Minibinder edits against a helix-turn-helix transcriptional regulator from Eubacteriales

Target sequence: MQSYERKQGRQMPQFVQTEQQRELIESLVRELPLYRKKMHMSQAELGDAIGKSRQKISEMERGAAPLGWDTYLAILMVLGAHGVLEPRGRDAERLAATGKLIGGRIRL

Starting binder sequence: GLSKREILKILLEIAVENFKLKLENDELDDEENEKILERHREIARSRGFEELAEEFEEVIRKIRERRQ

Predicted complex (target, then binder):
Amino acid sequence: MQSYERKQGRQMPQFVQTEQQRELIESLVRELPLYRKKMHMSQAELGDAIGKSRQKISEMERGAAPLGWDTYLAILMVLGAHGVLEPRGRDAERLAATGKLIGGRIRL
Amino acid sequence: GLSKREILKILLEIAVENFKLKLENDELDDEENEKILERHREIARSRGFEELAEEFEEVIRKIRERRQ
């Protein structure tokens, strides 16, 4: 049996951010200004897209505020909707790793 | 390789599963998450992923029902 069900269904999961999640978040944050440039989005516009203030986005990009897993996923969604994620390289690796952490039902 | 459309579909699938799990674990209780879900629903709908859009709508409906 996959550990997915054991972790997801009944672990009463204390919010546990794994080292893998942390690495994915840090990698995304490091590149976030570049993605914003590719999307032609200001910090305020990215904030509007994910429900955060411009100041919060600025703090996240500078490392002054934590970026949670849900915010990480929301940012990935914006990147995907704008077509700036490449199907190869680091973008594809991040997508595959993210899918594996959520569940094994996503084709990767 | 993956197309850009396939990447977006995978992301939508990941997101809806994440929120379904949060709902099952009673971790989905603020208005900010509801707004994020609404945005994801609209992305899915605008790109023709109607089944995914309906999945997001169902999560939104359950959140609203639980708040009453």

All structures and binding effects described here came from computation, not from experiment.

Variant 1. I7→W + I43→W were made in the starting binder, the initial lead. I7, on helix 1, lay against target L85, P87 and L95, and I43, on helix 2, against target A81. The variant scored far below the start in the prediction. It could not be placed reliably on the target, perhaps because one or both indole rings were too bulky.

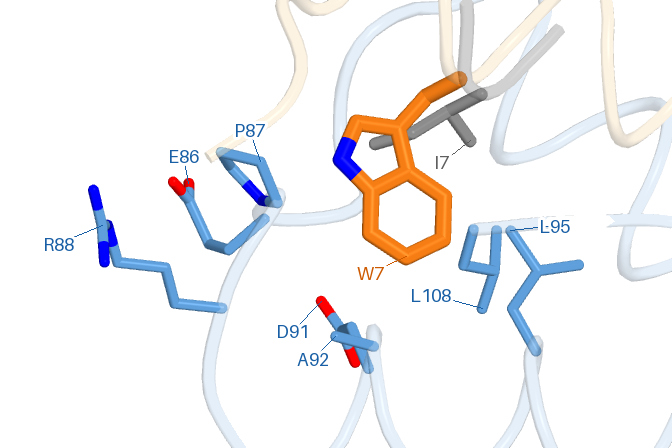
I7→W beside target P87 and L95, with the old side chain gray, the new one orange and target residues blue. These views use one predicted model apiece and draw its polar contacts as dashes; the text goes by what most predictions agree on, which may be fewer bonds.

Variant 2. I7→V + L11→S + E27→V changed I7 again, along with L11, which touched target L76, M77 and L95, and loop residue E27, which had no stable partner. The set was predicted to be strongly deleterious. No dependable binding arrangement emerged. Shortening I7 while making L11 small and polar plausibly stripped helix 1 of needed hydrophobic surface.

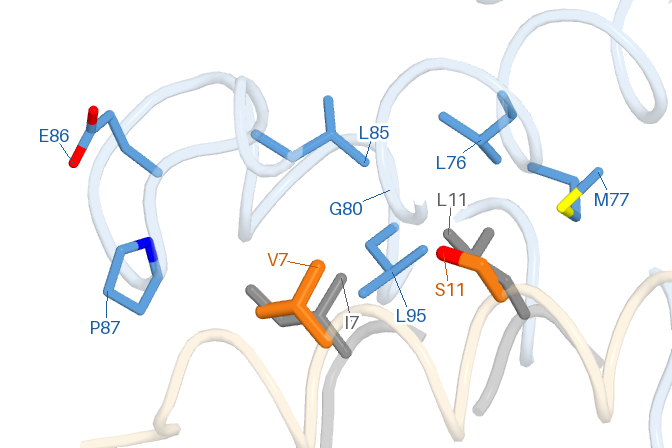
L11→S + I7→V near target L76, M77, L85 and L95.

Variant 3. I7→V + L11→M altered the same neighbors, whose contacts overlapped at target L95. By the model, this binder was much less likely to bind. M11 kept leucine's partners and added target L85, while V7 no longer reached target L95. The shorter valine may have underfilled its site, though methionine's flexibility could also have mattered.

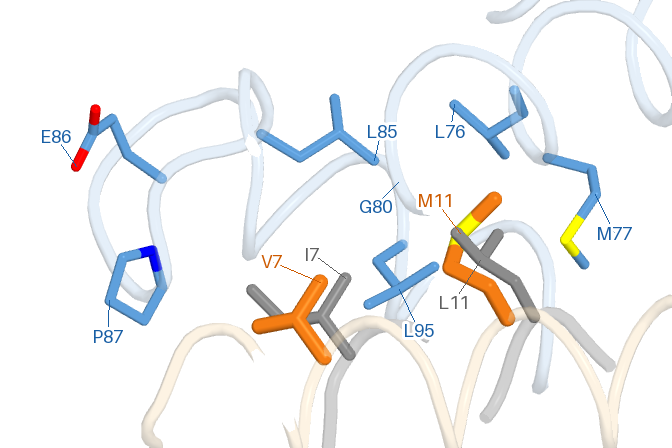
L11→M + I7→V near target L76, M77, L85 and L95.

Variant 4. E13→S + K22→R replaced E13, which grazed target I106, and K22, which rested against target D70 and formed a salt bridge with it. The pair came out behind in the prediction. S13 only brushed target R107. R22 kept the salt bridge without the close packing, and binder R39 lost its hydrogen bond to the target D48 backbone. Preserving the charge may not have preserved the fit.

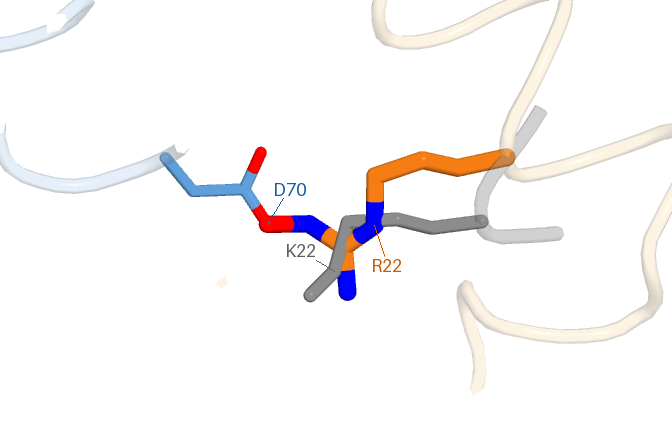
K22→R beside target D70.

Variant 5. K4→R + I14→A + R47→F changed K4, which formed a salt bridge with target E86 and a hydrogen bond to the target G83 backbone. I14 touched target T98, G99, I102 and I106, and R47 hydrogen-bonded to the target A81 backbone. The combination was predicted to be very harmful. R4 lost its polar links, A14 reached only target I102, and F47, unable to donate a side-chain hydrogen bond, skimmed target A81. Any of these losses could have contributed.

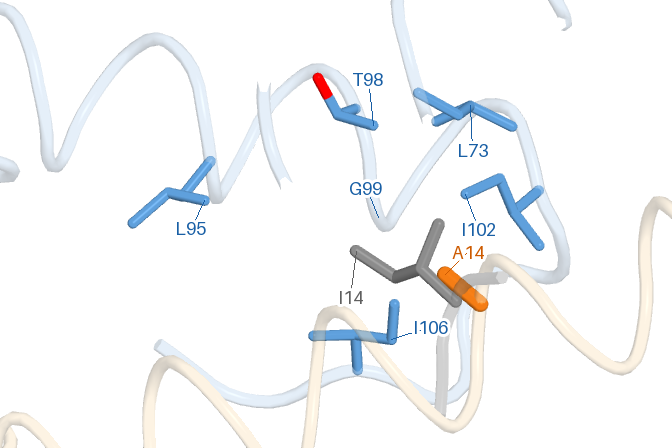
I14→A near target T98, G99, I102 and I106.

Variant 6. N18→Y + N25→R replaced N18, which hydrogen-bonded to target D70 and touched target L73, and N25, which had no consistent contact. This variant was more likely to bind, by the model, and became the current lead. Y18 spread across target W69, D70, L73 and I102 and hydrogen-bonded to the target D70 backbone, while binder N33 gained a hydrogen bond to that aspartate. R25 found no lasting partner, so the ring covering a largely hydrophobic patch seemed the likelier cause.

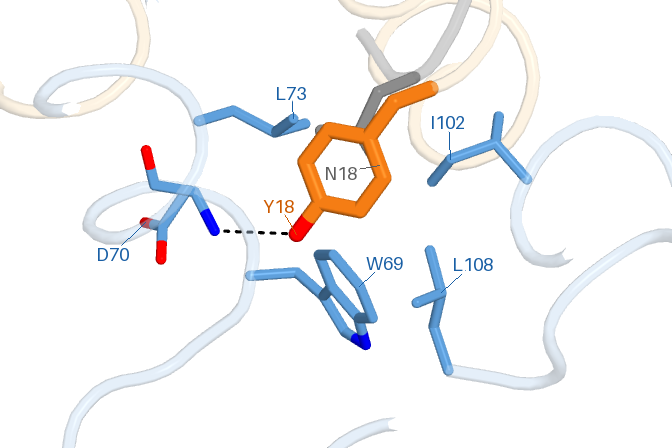
N18→Y among target W69, D70, L73 and I102.

Variant 7. L12→A + R39→K changed L12, which touched target M77, and R39, by then hydrogen-bonded to the target A49 backbone. The pair was predicted to be beneficial and was carried into the current lead. A12 still met target M77, now joined by binder L8. K39 lay against target A49 and hydrogen-bonded to the target D48 backbone, and binder E17 gained a salt bridge with target R105. The smaller side chains may have let the helices settle more snugly.

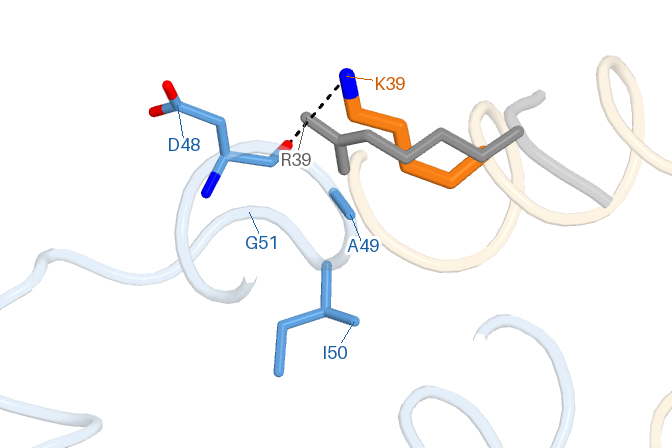
R39→K beside target D48, A49, I50 and G51.

Variant 8. K4→L + E13→F removed the lysine linked to target G83 and E86 and a glutamate that touched target I106. The prediction put this variant far behind the current lead. L4 stayed against target G83 without the hydrogen bond or salt bridge, and F13 made no persistent contact. As in variant 5, losing the polar anchoring at position 4 was a likely cost.

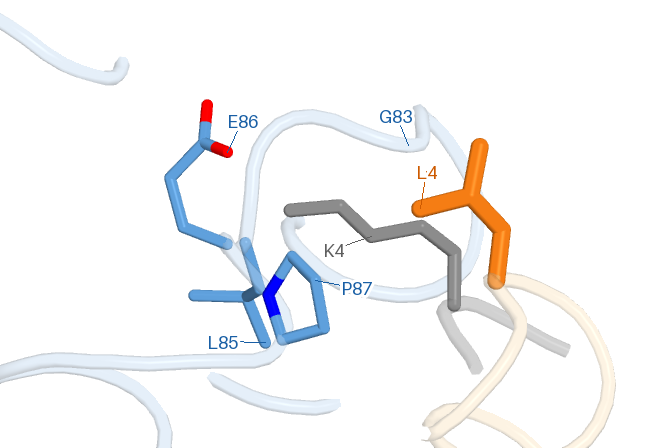
K4→L near target G83 and E86.

Variant 9. I36→S + R47→Q were both on helix 2, where I36 touched target D70 and A74, and R47 lay against target A81 and bonded to its backbone. The model rated binding much less likely. S36 made only glancing contact with target D70, and Q47 touched target A81 without the hydrogen bond. The helix probably suffered from losing nonpolar bulk, a polar anchor, or both.

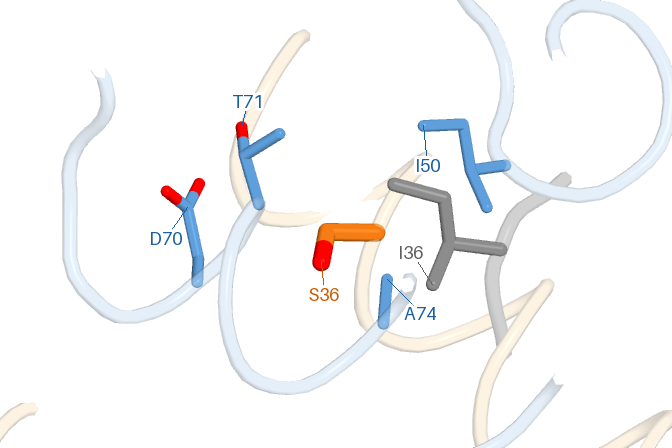
I36→S near target D70 and A74.

Variant 10. A12→P + R47→Y replaced the alanine against target M77 and the arginine bonded to target A81. Together they were predicted to be highly deleterious. Both new residues touched the same partners, but the hydrogen bond disappeared, as did the salt bridge from binder K4 to target E86. Proline may have distorted helix 1, and tyrosine was evidently no substitute for arginine as a donor here.

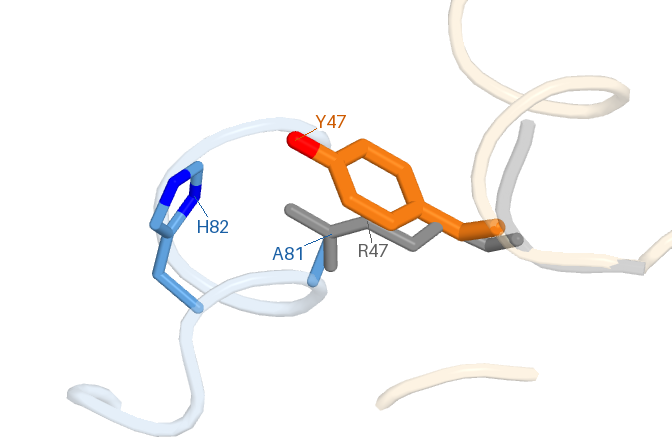
R47→Y near target A81 and H82, with the old binder laid onto the new pose.

Variant 11. I10→L + H40→M + I63→L changed I10, which touched target L95 and L108, H40, which touched target A74 and M77, and I63, on helix 3 with no regular target contact. The variant came out ahead in the prediction and became the current lead. M40 extended across target L73, A74 and M77, and binder K39 added target I50 and G51. Neither new leucine held a target contact. Flexible, nonpolar methionine probably suited this hydrophobic face better than histidine, although that edit was not isolated.

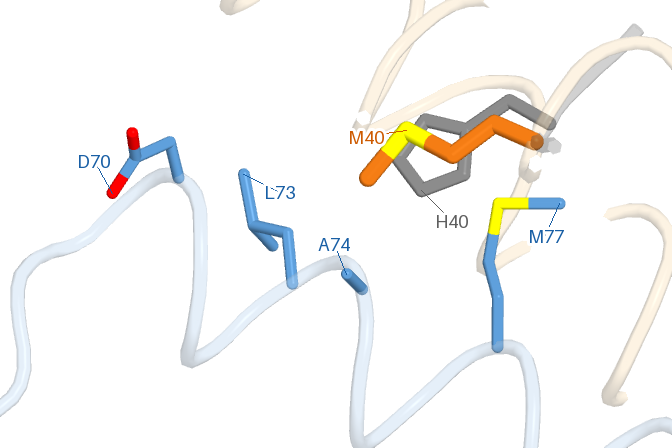
H40→M against target L73, A74 and M77.

Variant 12. L11→I + I14→V + Y18→F made conservative changes along helix 1. L11 touched target L76, M77 and L95, I14 touched target G99 and I102, and Y18 covered target W69, D70, L73 and I102. The set was predicted to be neutral and was not kept. Each replacement retained its partners, though binder I7 lost target L95. This suggested that the ring at position 18 mattered more than its hydroxyl.

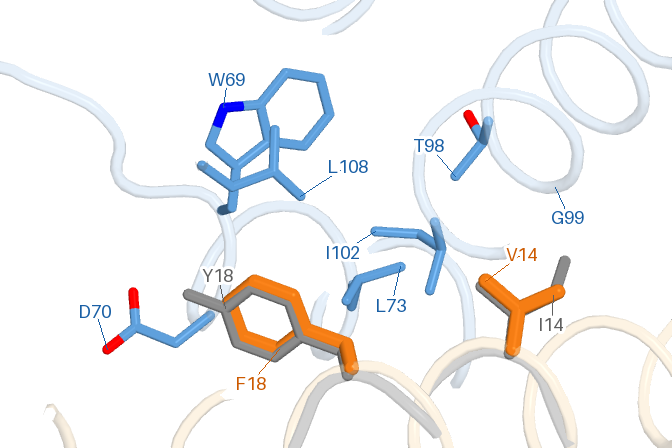
Y18→F + I14→V near target W69, L73, G99 and I102.

Variant 13. L11→W + E17→K + R25→E altered L11 again, plus E17, which grazed target I102 and G103, and R25, which now lay against target R107 despite their like charges. The edits were predicted to be harmless but no improvement, so the current lead stayed. W11 reached target Y72, L73, L76, R94, L95 and T98, K17 met target I102, G103 and G104, and E25 had no steady partner. Position 11 apparently had room for a large ring, but the added contacts brought no net gain.

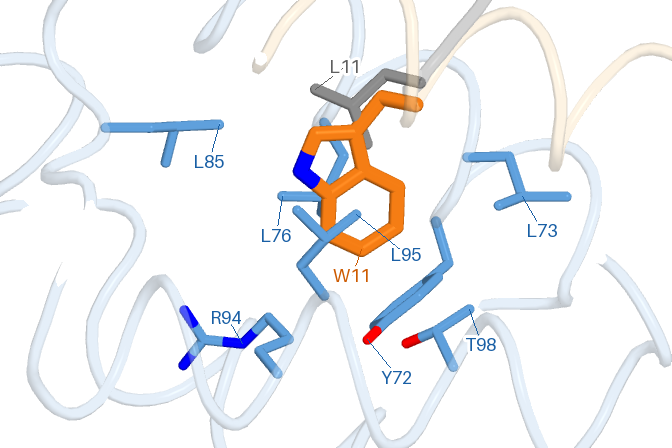
L11→W among target Y72, L73, L76, R94, L95 and T98.

Variant 14. L10→I + R25→Y + K39→Y changed L10, which lacked a stable contact, R25, beside target R107, and K39, which bonded to the target D48 backbone and touched target A49, I50 and G51. In the prediction it scored below the current lead. I10 regained target L95 and L108, and Y25 met target K7 and M12. Y39 touched target A49 and V78 but lacked lysine's hydrogen bond, a possible reason for the decline.

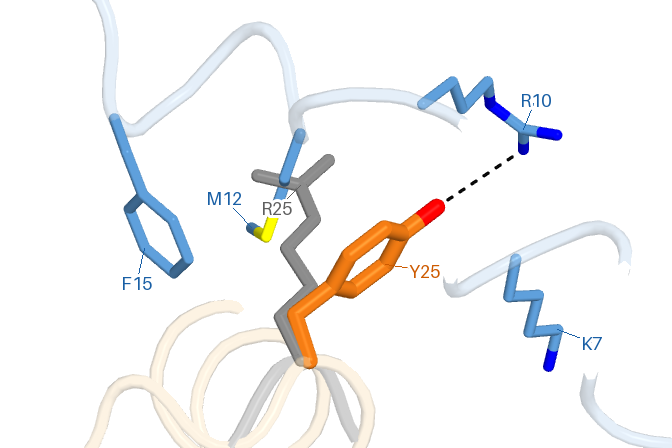
R25→Y near target K7, R10, M12 and F15, with the old binder laid onto the new pose.

Variant 15. R25→Y + I43→V replaced the arginine beside target R107 and an isoleucine that now touched target M77 and V78. The pair was predicted to be harmful. Y25 lay along target R10, Q11, M12 and P13, while V43 kept only target M77, which binder F56 no longer reached. Thinner packing there may have been responsible, though Y25 had also been present in the previous decline.

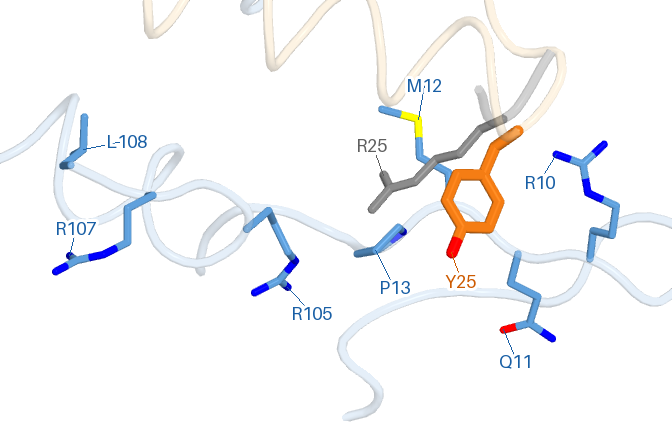
R25→Y near target R10, Q11, M12, P13 and R107.

Variant 16. A12→L + I43→L restored the original leucine facing target M77 and reshaped the side chain against target M77 and V78. The result fell far behind the current lead in the prediction. L12 still touched target M77, but binder L8 lost it. L43 traded target V78 for A81, and binder K39 lost target I50 and G51. Crowding around the target methionine may have shifted both helices.

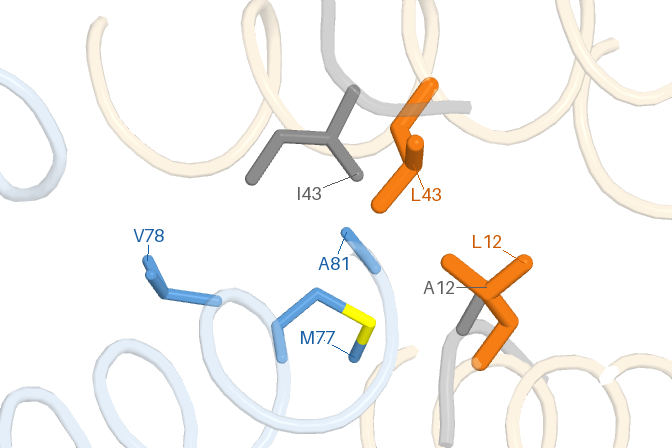
I43→L + A12→L near target M77, V78 and A81.

The best design was variant 11, which carried I10→L + L12→A + N18→Y + N25→R + R39→K + H40→M + I63→L. It scored far above the start in the prediction, with a confidently modelled interface.

Final binder sequence: GLSKREILKLLAEIAVEYFKLKLERDELDDEENEKILEKMREIARSRGFEELAEEFEEVIRKLRERRQ

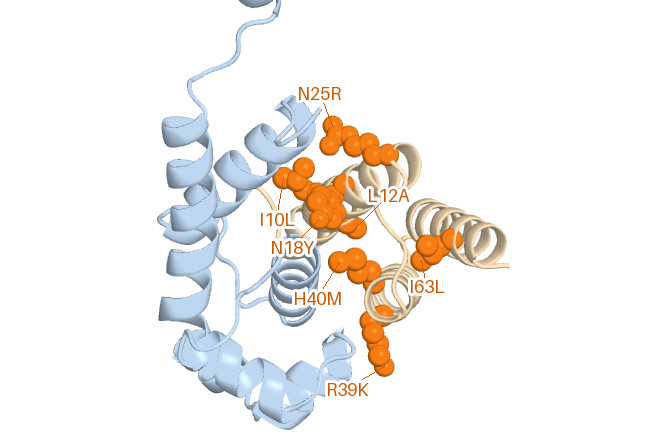
The final complex, with the target pale blue, the binder pale orange and side chains that differ from the start as orange spheres.

The predictions favored a hydrophobic center held by polar anchors, although every edit was judged in combination with others. On binder helix 1, they favored isoleucine at 7 against target L85, P87 and L95, small alanine at 12 beside target M77, and an aromatic ring at 18 over target W69, L73 and I102. Position 11 tolerated leucine, isoleucine or tryptophan, and position 14 isoleucine or valine. On helix 2, they favored methionine at 40 and isoleucines at 36 and 43, covering the target helix from D70 to V78. The preferred anchors were binder K4 to target G83 and E86, K39 to the target D48 backbone, and R47 to the target A81 backbone.

By the model, the changes to avoid were replacing those anchors, resizing I7, reshaping I43, cutting positions 11, 14 or 36 down to serine or alanine, and putting proline or leucine at 12. Tyrosine at 25 found new contacts near the target's N-terminus but appeared only in variants predicted to bind less well.